The target is a type II toxin-antitoxin system RelE/ParE family toxin from Alphaproteobacteria.

Target sequence: MPEPELAFQVAFFATPNGNKPAWEFLKLLDKEDRSRVGFDLKRVQIGFPVGMPLCRPFGDGLYELRCSLPSKREARLLFFVFEDTLIIVSGFIKKTQKTPEQELQKARERKKEFLSNTSKE

Starting nanobody (VHH) binder, numbered sequentially along the chain: DVQLVESGGGVVQPGGSLRLSCVASGYDFSDLSLGWYRQAPGKEREKVAHITTSNRAYYADSAKGRFTISRDESKNTVYLQMNSLRPEDTAAYYCRALDLGTTKFYWGQGTLVTVSS

This is the structural model for those sequences.
């Protein structure tokens, strides 16, 4: 089967200091777990918008990629879409069934920061 | 840091054509997602077109069928070919780069396009 064309690019949000929170999260995963996240990200790059169980929308343009890892852990990446690019703003291991409010608030702030640069003169 | 320099603006009659150019310097051009935006007097800046790092182009409804965005890696340049120009296309046109490695935006100073008889 020919390899599917990716409709979306991926970028990892960088803070003003150059830190990439979601990228650093991925670097802490072992090879097999990180490979699964990469595979699931590629599925979103091919088919966005994608619904549950892979992606959960929050209704404000923020989405959650939901990865079941080989290590039996559940990873979450929060992202939004800009110009056919998935901007990954946070990553974490799920400890409860609800997305932590702190992670949602960080993601919303990072989205707002990113978007403020597109509309300023 | 990325520097963007636009050129190609001017005055043209309705139905005419212009080609805008934007030369990017100071960074790896292959990591840039590039776009053209415009702002008419009294209006908010709006996207006209963008072109991804993999050369995939996207257009606002107002530009479809009349404008073509392209990129030339050998010249570090993004172009906007504007055909069938209308008075409502009158605006300052801005080149914009999004660096996918840093998620930072860079803007040019703009080039003025006036479509009038």
């Amino acid at each position: 089967m020919p390899e599917p064309e990716l409709a979306f690019q991926v970028a990892f949000f960088a803070t003003p200091n150059g830190n990439k929170p979601a990228w650093e999260f991925l670097k802490l995963l072992d090879k097999e777990d990180r490979s699964r996240v990469g595979f699931d990200l590629k599925r979103v790059q091919i088919g966005f918008p994608v619904g549950m169980p892979l992606c959960r929308p929050f209704g404000d343009g923020l989405y959650e990629l939901r990865c079941s890892l080989p290590s039996k852990r559940e990873a979450r990446l929060l992202f939004f879409v800009f110009e056919d690019t998935l901007i990954i703003v946070s990553g974490f291991i799920k400890k409860t069934q609800k997305t932590p409010e702190q992670e949602l608030q960080k993601a919303r702030e990072r989205k707002k920061e990113f978007l403020s640069n597109t509309s300023k003169e | 840091d990325v520097q963007l320099v636009e050129s190609g603006g001017g005055v043209v009659q309705p139905g005419g054509s212009l080609r805008l150019s934007c030369v990017a310097s100071g960074y790896d051009f292959s990591d840039l997602s590039l776009g053209w935006y415009r702002q008419a007097p009294g209006k908010e800046r709006e996207k006209v077109a963008h072109i991804t790092t993999s050369n995939r182009a996207y257009y606002a409804d107002s530009a479809k069928g009349r404008f073509t965005i392209s990129r030339d890696e050998s010249k570090n340049t993004v172009y906007l070919q504007m055909n069938s120009l209308r008075p409502e296309d009158t605006a300052a046109y801005y080149c914009r780069a999004l660096d996918l490695g840093t998620t930072k935006f860079y803007w040019g100073q703009g080039t003025l396009v006036t479509v009038s008889s």

All structures, and all judgments of whether binding rises, falls or holds, are computed rather than measured.

## Variant 1: Gly101→Ala

Gly101→Ala, in the binder's CDR3, brings essentially no predicted change in binding. Gly101 hydrogen-bonds to target Lys20 through its backbone, and alanine does the same, as a backbone bond can survive a change of side chain. Framework Trp107 also gains a hydrogen bond to the backbone of target Lys120, without evident benefit. The starting design remains the baseline.

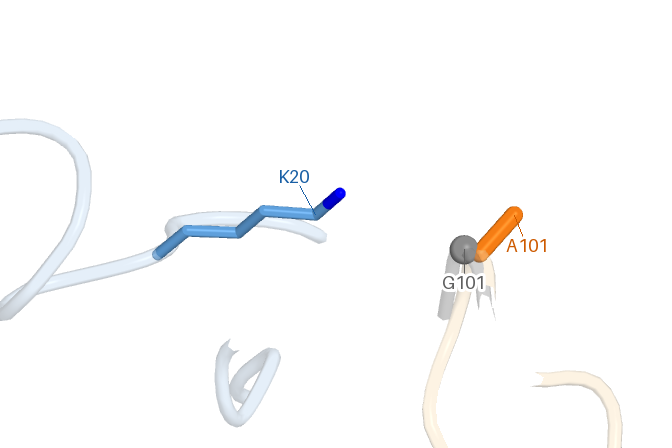
Gly101→Ala beside target Lys20, with the old side chain in gray, the new one in orange and target residues in blue. In every panel, a dashed line is a polar contact in that particular model; the discussion ignores those that don't recur across predictions.

## Variant 2: Ser33→His + Arg56→Asn + Thr103→Trp

With Ser33→His + Arg56→Asn + Thr103→Trp, the baseline is predicted to remain the better binder. In CDR1, His33 hydrogen-bonds to target Gln9 and Glu83, which serine only grazed. In CDR2, Asn56 gives up arginine's contact with target Ala7. In CDR3, Trp103 spreads over a wider, largely hydrophobic patch and trades threonine's hydrogen bond to the target's Ala14 backbone for one to Phe12.

Elsewhere, binder Tyr37 loses its bond to target Glu83, while binder Thr52 loses its packing and Thr53 its backbone bond at target Gln9. The new contacts seem not to repay the lost ones.

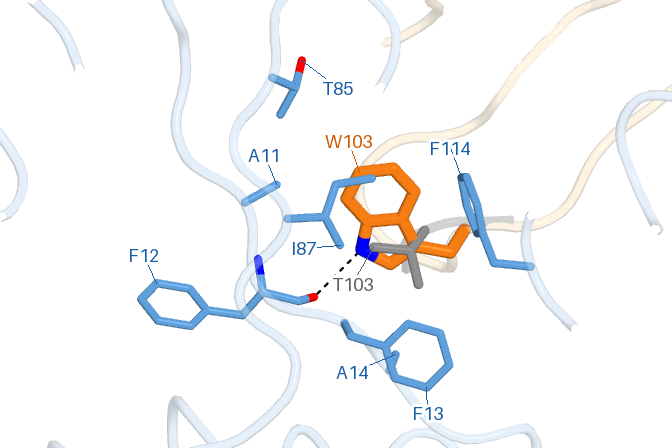
Thr103→Trp among target Ala11, Phe12, Phe13, Ala14, Thr85, Ile87 and Phe114.

## Variant 3: Leu98→Phe

Introducing Leu98→Phe leaves predicted affinity about the same. This CDR3 leucine rests against target Phe82 and Phe114. The ring keeps Phe114 but exchanges Phe82 for Thr85 and Ile87, apparently an even trade of nonpolar surface. The baseline keeps leucine.

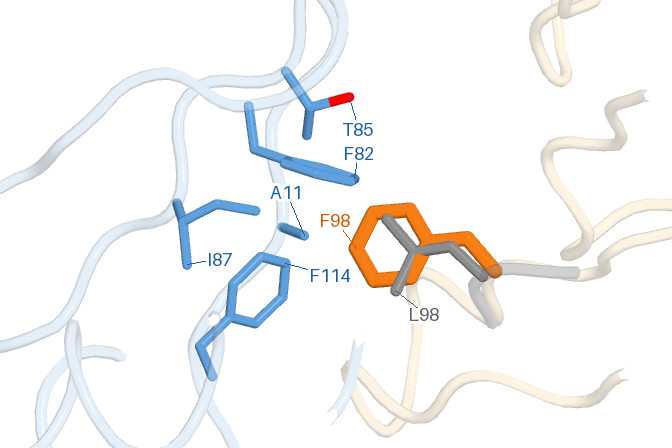
Leu98→Phe near target Phe82, Thr85, Ile87 and Phe114.

## Variant 4: Thr53→Met + Arg96→Gly + Phe105→Asp

If Thr53→Met + Arg96→Gly + Phe105→Asp is made, the binder is expected to bind far worse. The complex cannot be modelled reliably, so only the old contacts offer clues. CDR2 Thr53 hydrogen-bonds to target Gln9. In CDR3, Arg96 forms a salt bridge with target Glu83, and Phe105 lies against target Phe82, Phe114, Asn117 and Thr118. Removing the bridge and putting a charge against aromatic rings could both be costly, but their effects cannot be separated.

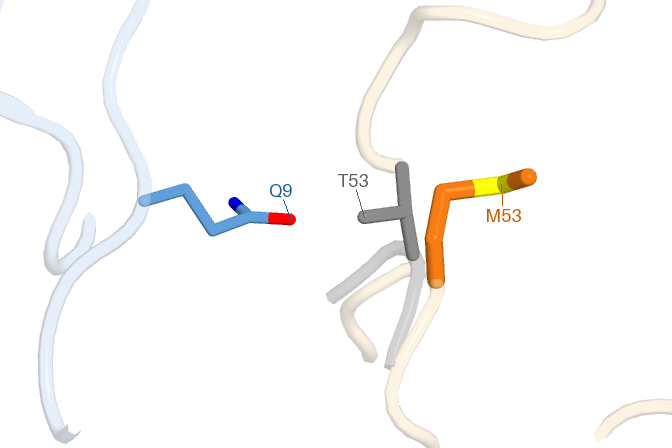
Thr53→Met near target Gln9, with the variant laid onto the earlier design's pose.

## Variant 5: Thr103→Trp

The binder with Thr103→Trp alone falls far below the baseline in predicted binding, and its placement is uncertain. Thr103 touches target Phe13 and Phe114 while hydrogen-bonding to the backbone of target Ala14. Tryptophan is much bulkier and lacks the hydroxyl, so it probably suits this spot poorly. Why it costs less alongside the other mutations of variant 2 is unclear.

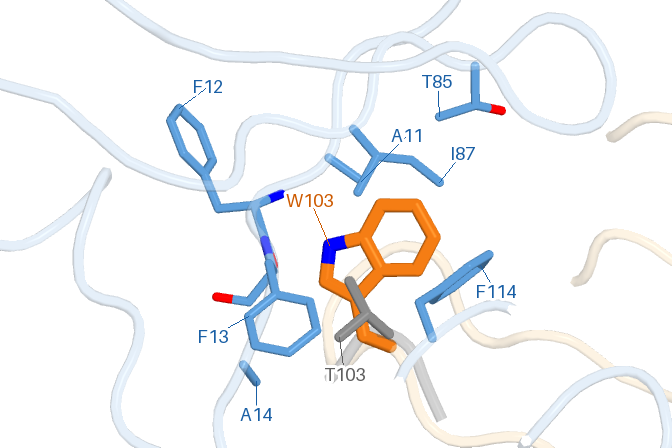
Thr103→Trp as a single mutation, with target Ala11, Phe12, Phe13, Ala14 and Phe114 nearby.

## Variant 6: Arg56→Gln + Leu98→Asn + Phe105→Arg

Arg56→Gln + Leu98→Asn + Phe105→Arg is expected to lower affinity sharply. No dependable binding mode emerges. In the baseline, Arg56 leans on target Ala7, while Leu98 and Phe105 together cover target Phe82 and Phe114. Making both of those hydrophobic side chains polar plausibly spoils the patch, since burying polar groups without partners costs energy.

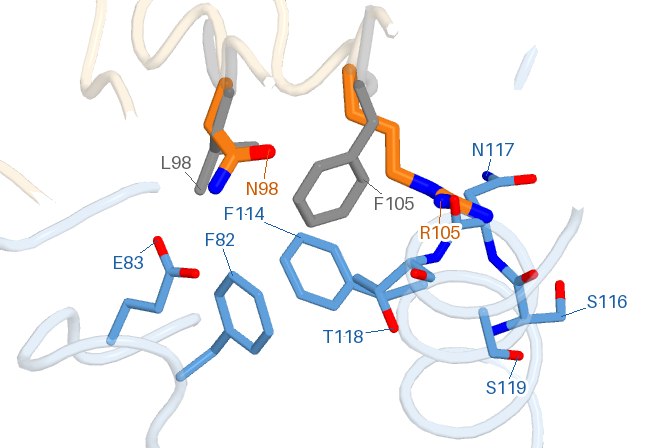
Leu98→Asn and Phe105→Arg near target Phe82, Phe114, Asn117 and Thr118, with the variant laid onto the earlier design's pose.

## Variant 7: Leu100→Val

For Leu100→Val, the predicted change in binding is a decrease. Leu100, in CDR3, fits against target Gln9 and Ala11, whereas valine hardly reaches either. Both side chains are hydrophobic, so the loss probably comes from valine's shorter length. Leucine stays.

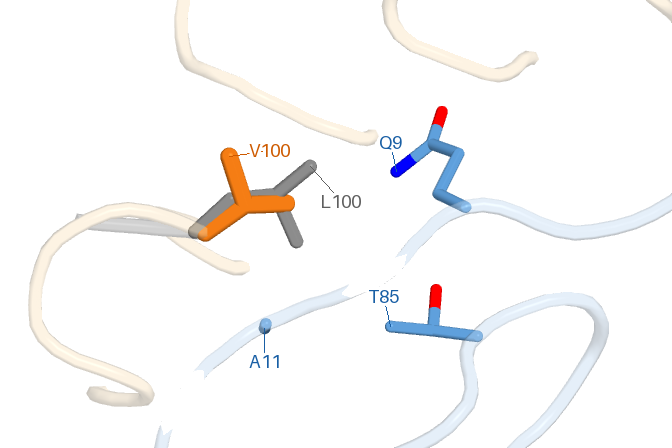
Leu100→Val beside target Gln9, Ala11 and Thr85.

## Variant 8: Thr52→Leu

With Thr52→Leu, the binder is predicted to outperform the baseline. Thr52, in CDR2, contacts target Gln9; leucine keeps that contact and extends to target Asp84. Even polar residues offer carbon atoms to pack against, and the longer side chain likely fills this space better, although binder Leu98 loses touch with target Phe82. This variant becomes the baseline.

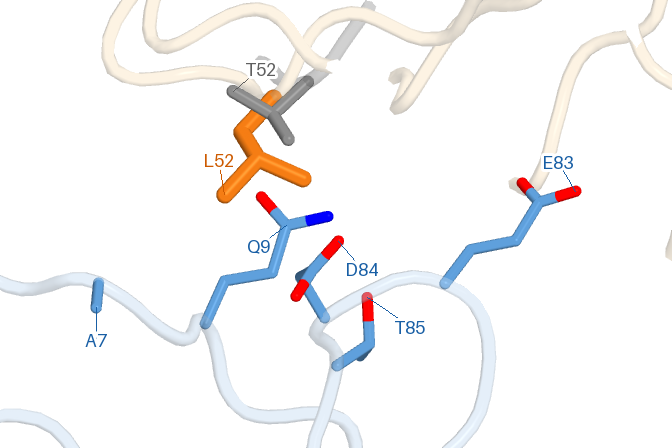
Thr52→Leu among target Ala7, Gln9, Glu83, Asp84 and Thr85.

## Variant 9: Thr53→Arg + Arg56→Glu + Thr102→Ala

Introducing Thr53→Arg + Arg56→Glu + Thr102→Ala greatly decreases predicted affinity. The binder can no longer be placed with confidence. Previously, Thr53 bonded to target Gln9, Arg56 touched target Ala7, and CDR3 Thr102 only brushed target Ala14. Glutamate at 56 might be repelled by nearby target Glu5, and arginine might crowd position 53, but neither idea is tested alone.

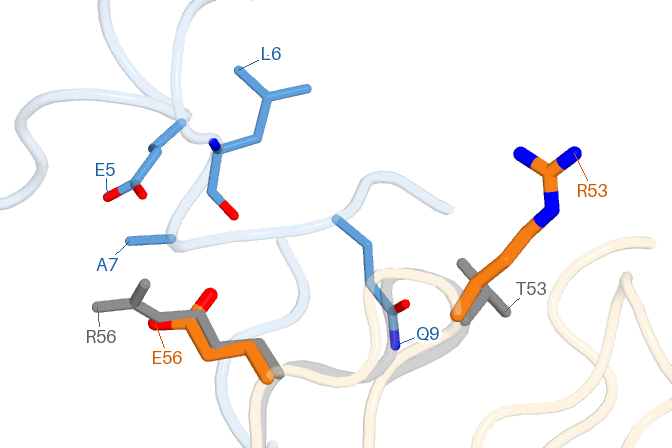
Thr53→Arg and Arg56→Glu near target Glu5, Leu6, Ala7 and Gln9, with the variant laid onto the earlier design's pose.

## Variant 10: Thr53→Ile + Gly101→Asp

If Thr53→Ile + Gly101→Asp is made, the binder is expected to bind better. Ile53 gives up threonine's side-chain hydrogen bond to target Gln9 but retains the backbone one. Asp101 keeps its backbone bond to target Lys20 and adds a salt bridge with it. That charge pair is an attractive explanation, since alanine here made no difference, but isoleucine may contribute too. Both mutations enter the baseline.

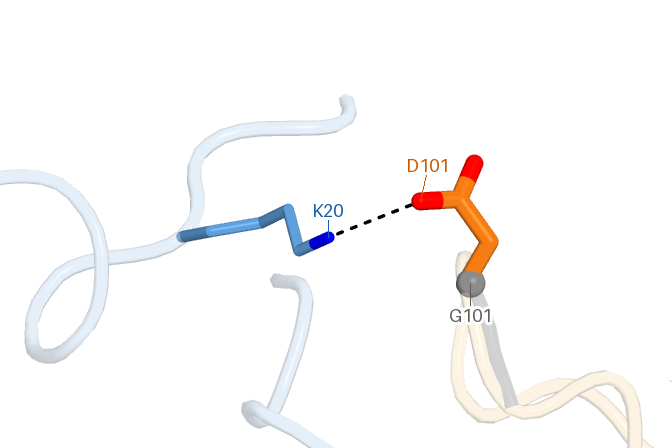
Gly101→Asp beside target Lys20.

## Variant 11: Ser33→Ala

The binder with Ser33→Ala roughly matches the baseline in predicted binding. In the current baseline, Ser33 hydrogen-bonds to target Gln9, while alanine makes only glancing contact. The bond seems worth little, perhaps because water can replace the hydroxyl as a partner. The baseline is unchanged.

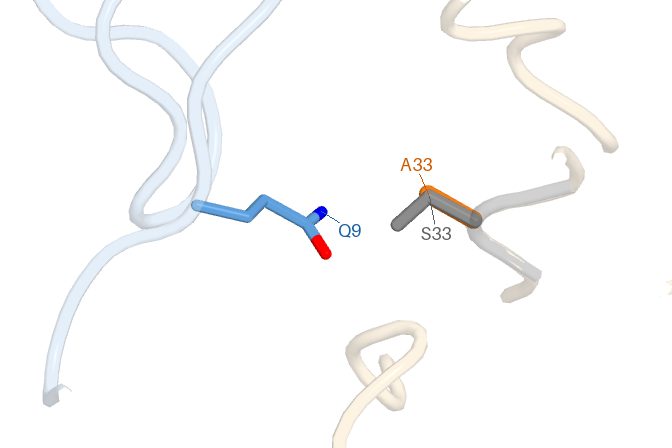
Ser33→Ala beside target Gln9.

## Variant 12: Ser33→Ala + Leu52→Tyr + Phe105→Tyr

Ser33→Ala + Leu52→Tyr + Phe105→Tyr is expected to lower affinity severely, and it yields no trustworthy model of the complex. Ala33 was tolerated alone, so suspicion falls on the tyrosines. Leu52 now nestles against target Phe8, Gln9 and Asp84, where a ring may not fit. At 105, the added hydroxyl may crowd the site formed by target Phe82, Phe114, Asn117 and Thr118. Either or both could be responsible.

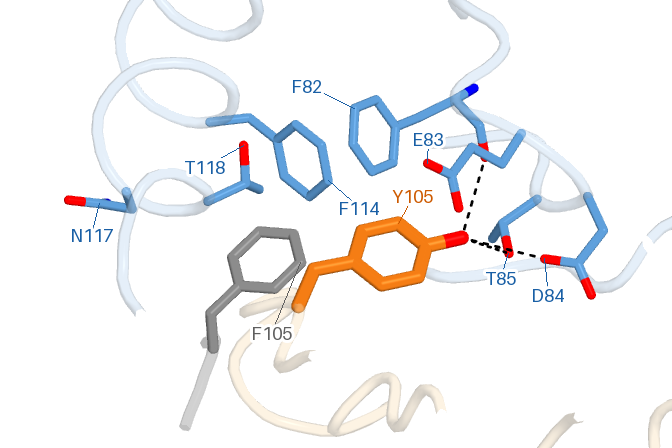
Phe105→Tyr near target Phe82, Phe114, Asn117 and Thr118.

## Variant 13: Ser54→Asn

For Ser54→Asn, the predicted change in binding is negligible. This CDR2 serine scarcely reaches target Leu6, whereas asparagine hydrogen-bonds to its backbone. A new bond must repay the cost of shedding water, and this one may simply break even. The baseline keeps serine.

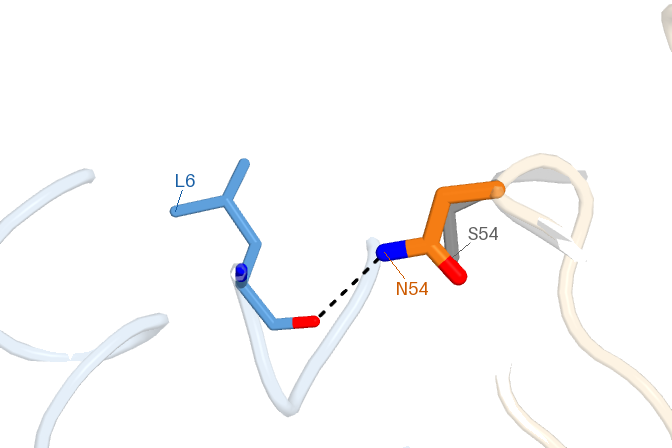
Ser54→Asn beside target Leu6.

## Variant 14: Ser33→Ala + Ser54→Asn + Asp99→Asn

With Ser33→Ala + Ser54→Asn + Asp99→Asn, the binder is predicted to surpass the baseline. As before, Ala33 drops the bond to target Gln9 and Asn54 gains one to the backbone of target Leu6. CDR3 position 99 has no lasting target contact as either aspartate or asparagine.

The first two mutations were neutral separately, which points to removal of the Asp99 charge or to a combined effect; the contacts do not explain the gain. All three are carried forward.

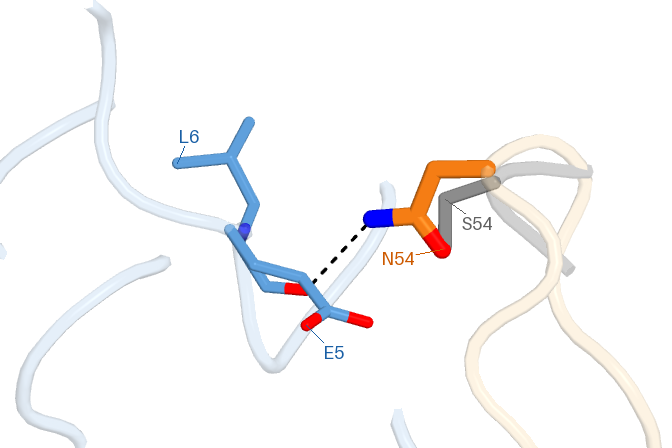
Ser54→Asn near target Glu5 and Leu6.

## Variant 15: Thr103→Ile

Introducing Thr103→Ile decreases predicted affinity. Isoleucine keeps threonine's contacts with target Phe13 and Phe114 and adds Phe12, while binder Leu98 regains target Phe82. However, the hydrogen bond to the backbone of target Ala14 disappears. Together with the tryptophan results, this suggests that a small side chain able to make that bond matters more here than extra hydrophobic surface. Threonine stays.

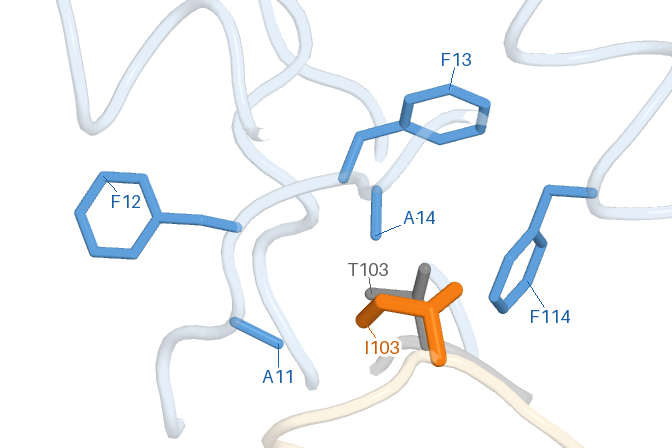
Thr103→Ile among target Ala11, Phe12, Phe13, Ala14 and Phe114.

## Variant 16: Arg56→Lys + Arg96→Thr + Thr103→Tyr

If Arg56→Lys + Arg96→Thr + Thr103→Tyr is made, the binder is expected to bind far worse. In the baseline, Arg56 touches target Ala7 and forms a salt bridge with Glu5, while Arg96 lies against target Phe82 and bridges to Glu83. The variant loses these contacts and shifts position on the target.

Lys56 now meets target Glu32, and Thr96 has no stable partner. Tyr103 leaves its usual site for target Phe12, Trp23, Leu26, Arg34 and Gly38, bonding to the backbone of the last two. Binder Leu100 loses target Ala11, and binder Phe105 loses target Phe114 and Asn117. Tyrosine's new contacts probably reflect a displaced binder more than a good fit.

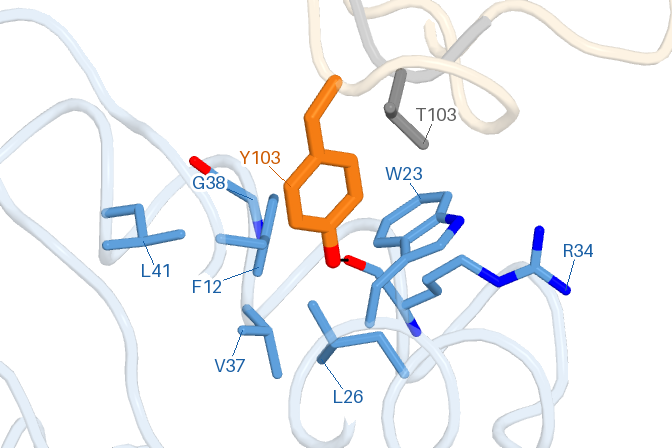
Thr103→Tyr near target Phe12, Trp23, Leu26, Arg34 and Gly38, with the old binder laid onto the new pose.

## Variant 17: Asn54→Asp + Tyr58→Arg + Asp101→Gly

The binder with Asn54→Asp + Tyr58→Arg + Asp101→Gly trails the baseline by a wide margin in predicted binding. Asp54 loses the bond to the backbone of target Leu6, and Gly101 keeps only the backbone bond to target Lys20. In CDR2, Arg58 retains contact with target Asp84 and adds a salt bridge to it, but forfeits tyrosine's hydrogen bond to the backbone of target Ala7.

Binder Arg56 gains a bond to the target's Leu6 backbone and binder Leu98 regains target Phe82, yet binder Leu52, Arg96 and Leu100 lose target Phe8, Phe82 and Gln9, respectively. The new charge pair apparently cannot offset such widespread losses.

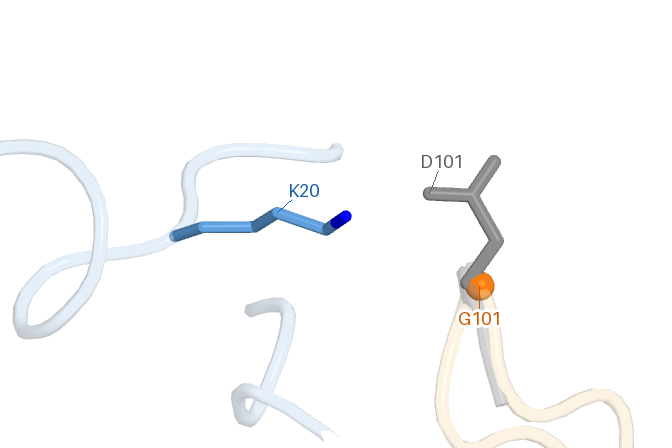
Asp101→Gly beside target Lys20.

## Variant 18: Tyr58→Leu

Tyr58→Leu is expected to lower affinity greatly. Leucine still touches target Asp84 but cannot hydrogen-bond to the backbone of target Ala7, and binder Leu52 again loses target Phe8. Both replacements at 58 share these losses, suggesting that tyrosine's ring and hydroxyl hold CDR2 against this target loop. Tyrosine stays.

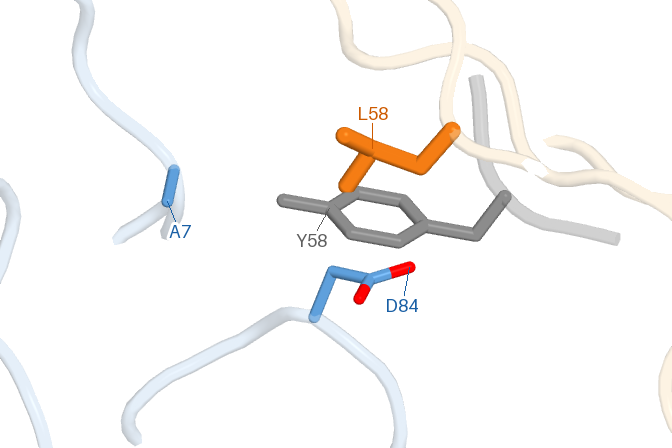
Tyr58→Leu near target Ala7 and Asp84.

## What this target wants from a binder

The best design is variant 14, which carries Ser33→Ala + Thr52→Leu + Thr53→Ile + Ser54→Asn + Asp99→Asn + Gly101→Asp. It is predicted to bind far better than the starting design, with a confidently modelled interface.

Final sequence: DVQLVESGGGVVQPGGSLRLSCVASGYDFSDLALGWYRQAPGKEREKVAHILINNRAYYADSAKGRFTISRDESKNTVYLQMNSLRPEDTAAYYCRALNLDTTKFYWGQGTLVTVSS

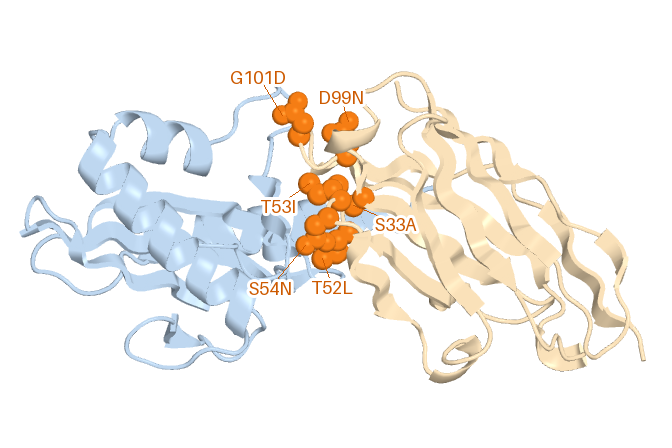
The final complex, with the target in pale blue, the binder in pale orange and side chains that differ from the start as orange spheres.

The predictions favor hydrophobic side chains of well-matched size: leucine at binder 52 against target Phe8, Gln9 and Asp84, leucine at 100 against target Gln9 and Ala11, and leucine or phenylalanine at 98 against target Phe114. They also favor keeping binder Phe105 over target Phe82 and Phe114, though it was only changed alongside other positions.

Single mutations give the clearest support to binder Tyr58 and Thr103, which hydrogen-bond to the target backbone at Ala7 and Ala14. Complementary charges also appear favored, on evidence from combined mutations: binder Arg56 with target Glu5, Arg96 with Glu83, and Asp101 with Lys20. Binder Tyr37 and His50, never varied, add hydrogen bonds to target Glu83 and, for His50, Asp84.

The predictions argue against larger side chains at binder 103, a shorter one at 100, replacing Tyr58, and combinations that put polar or charged groups at 98 and 105. Added contacts seem to help most when these anchors stay in place.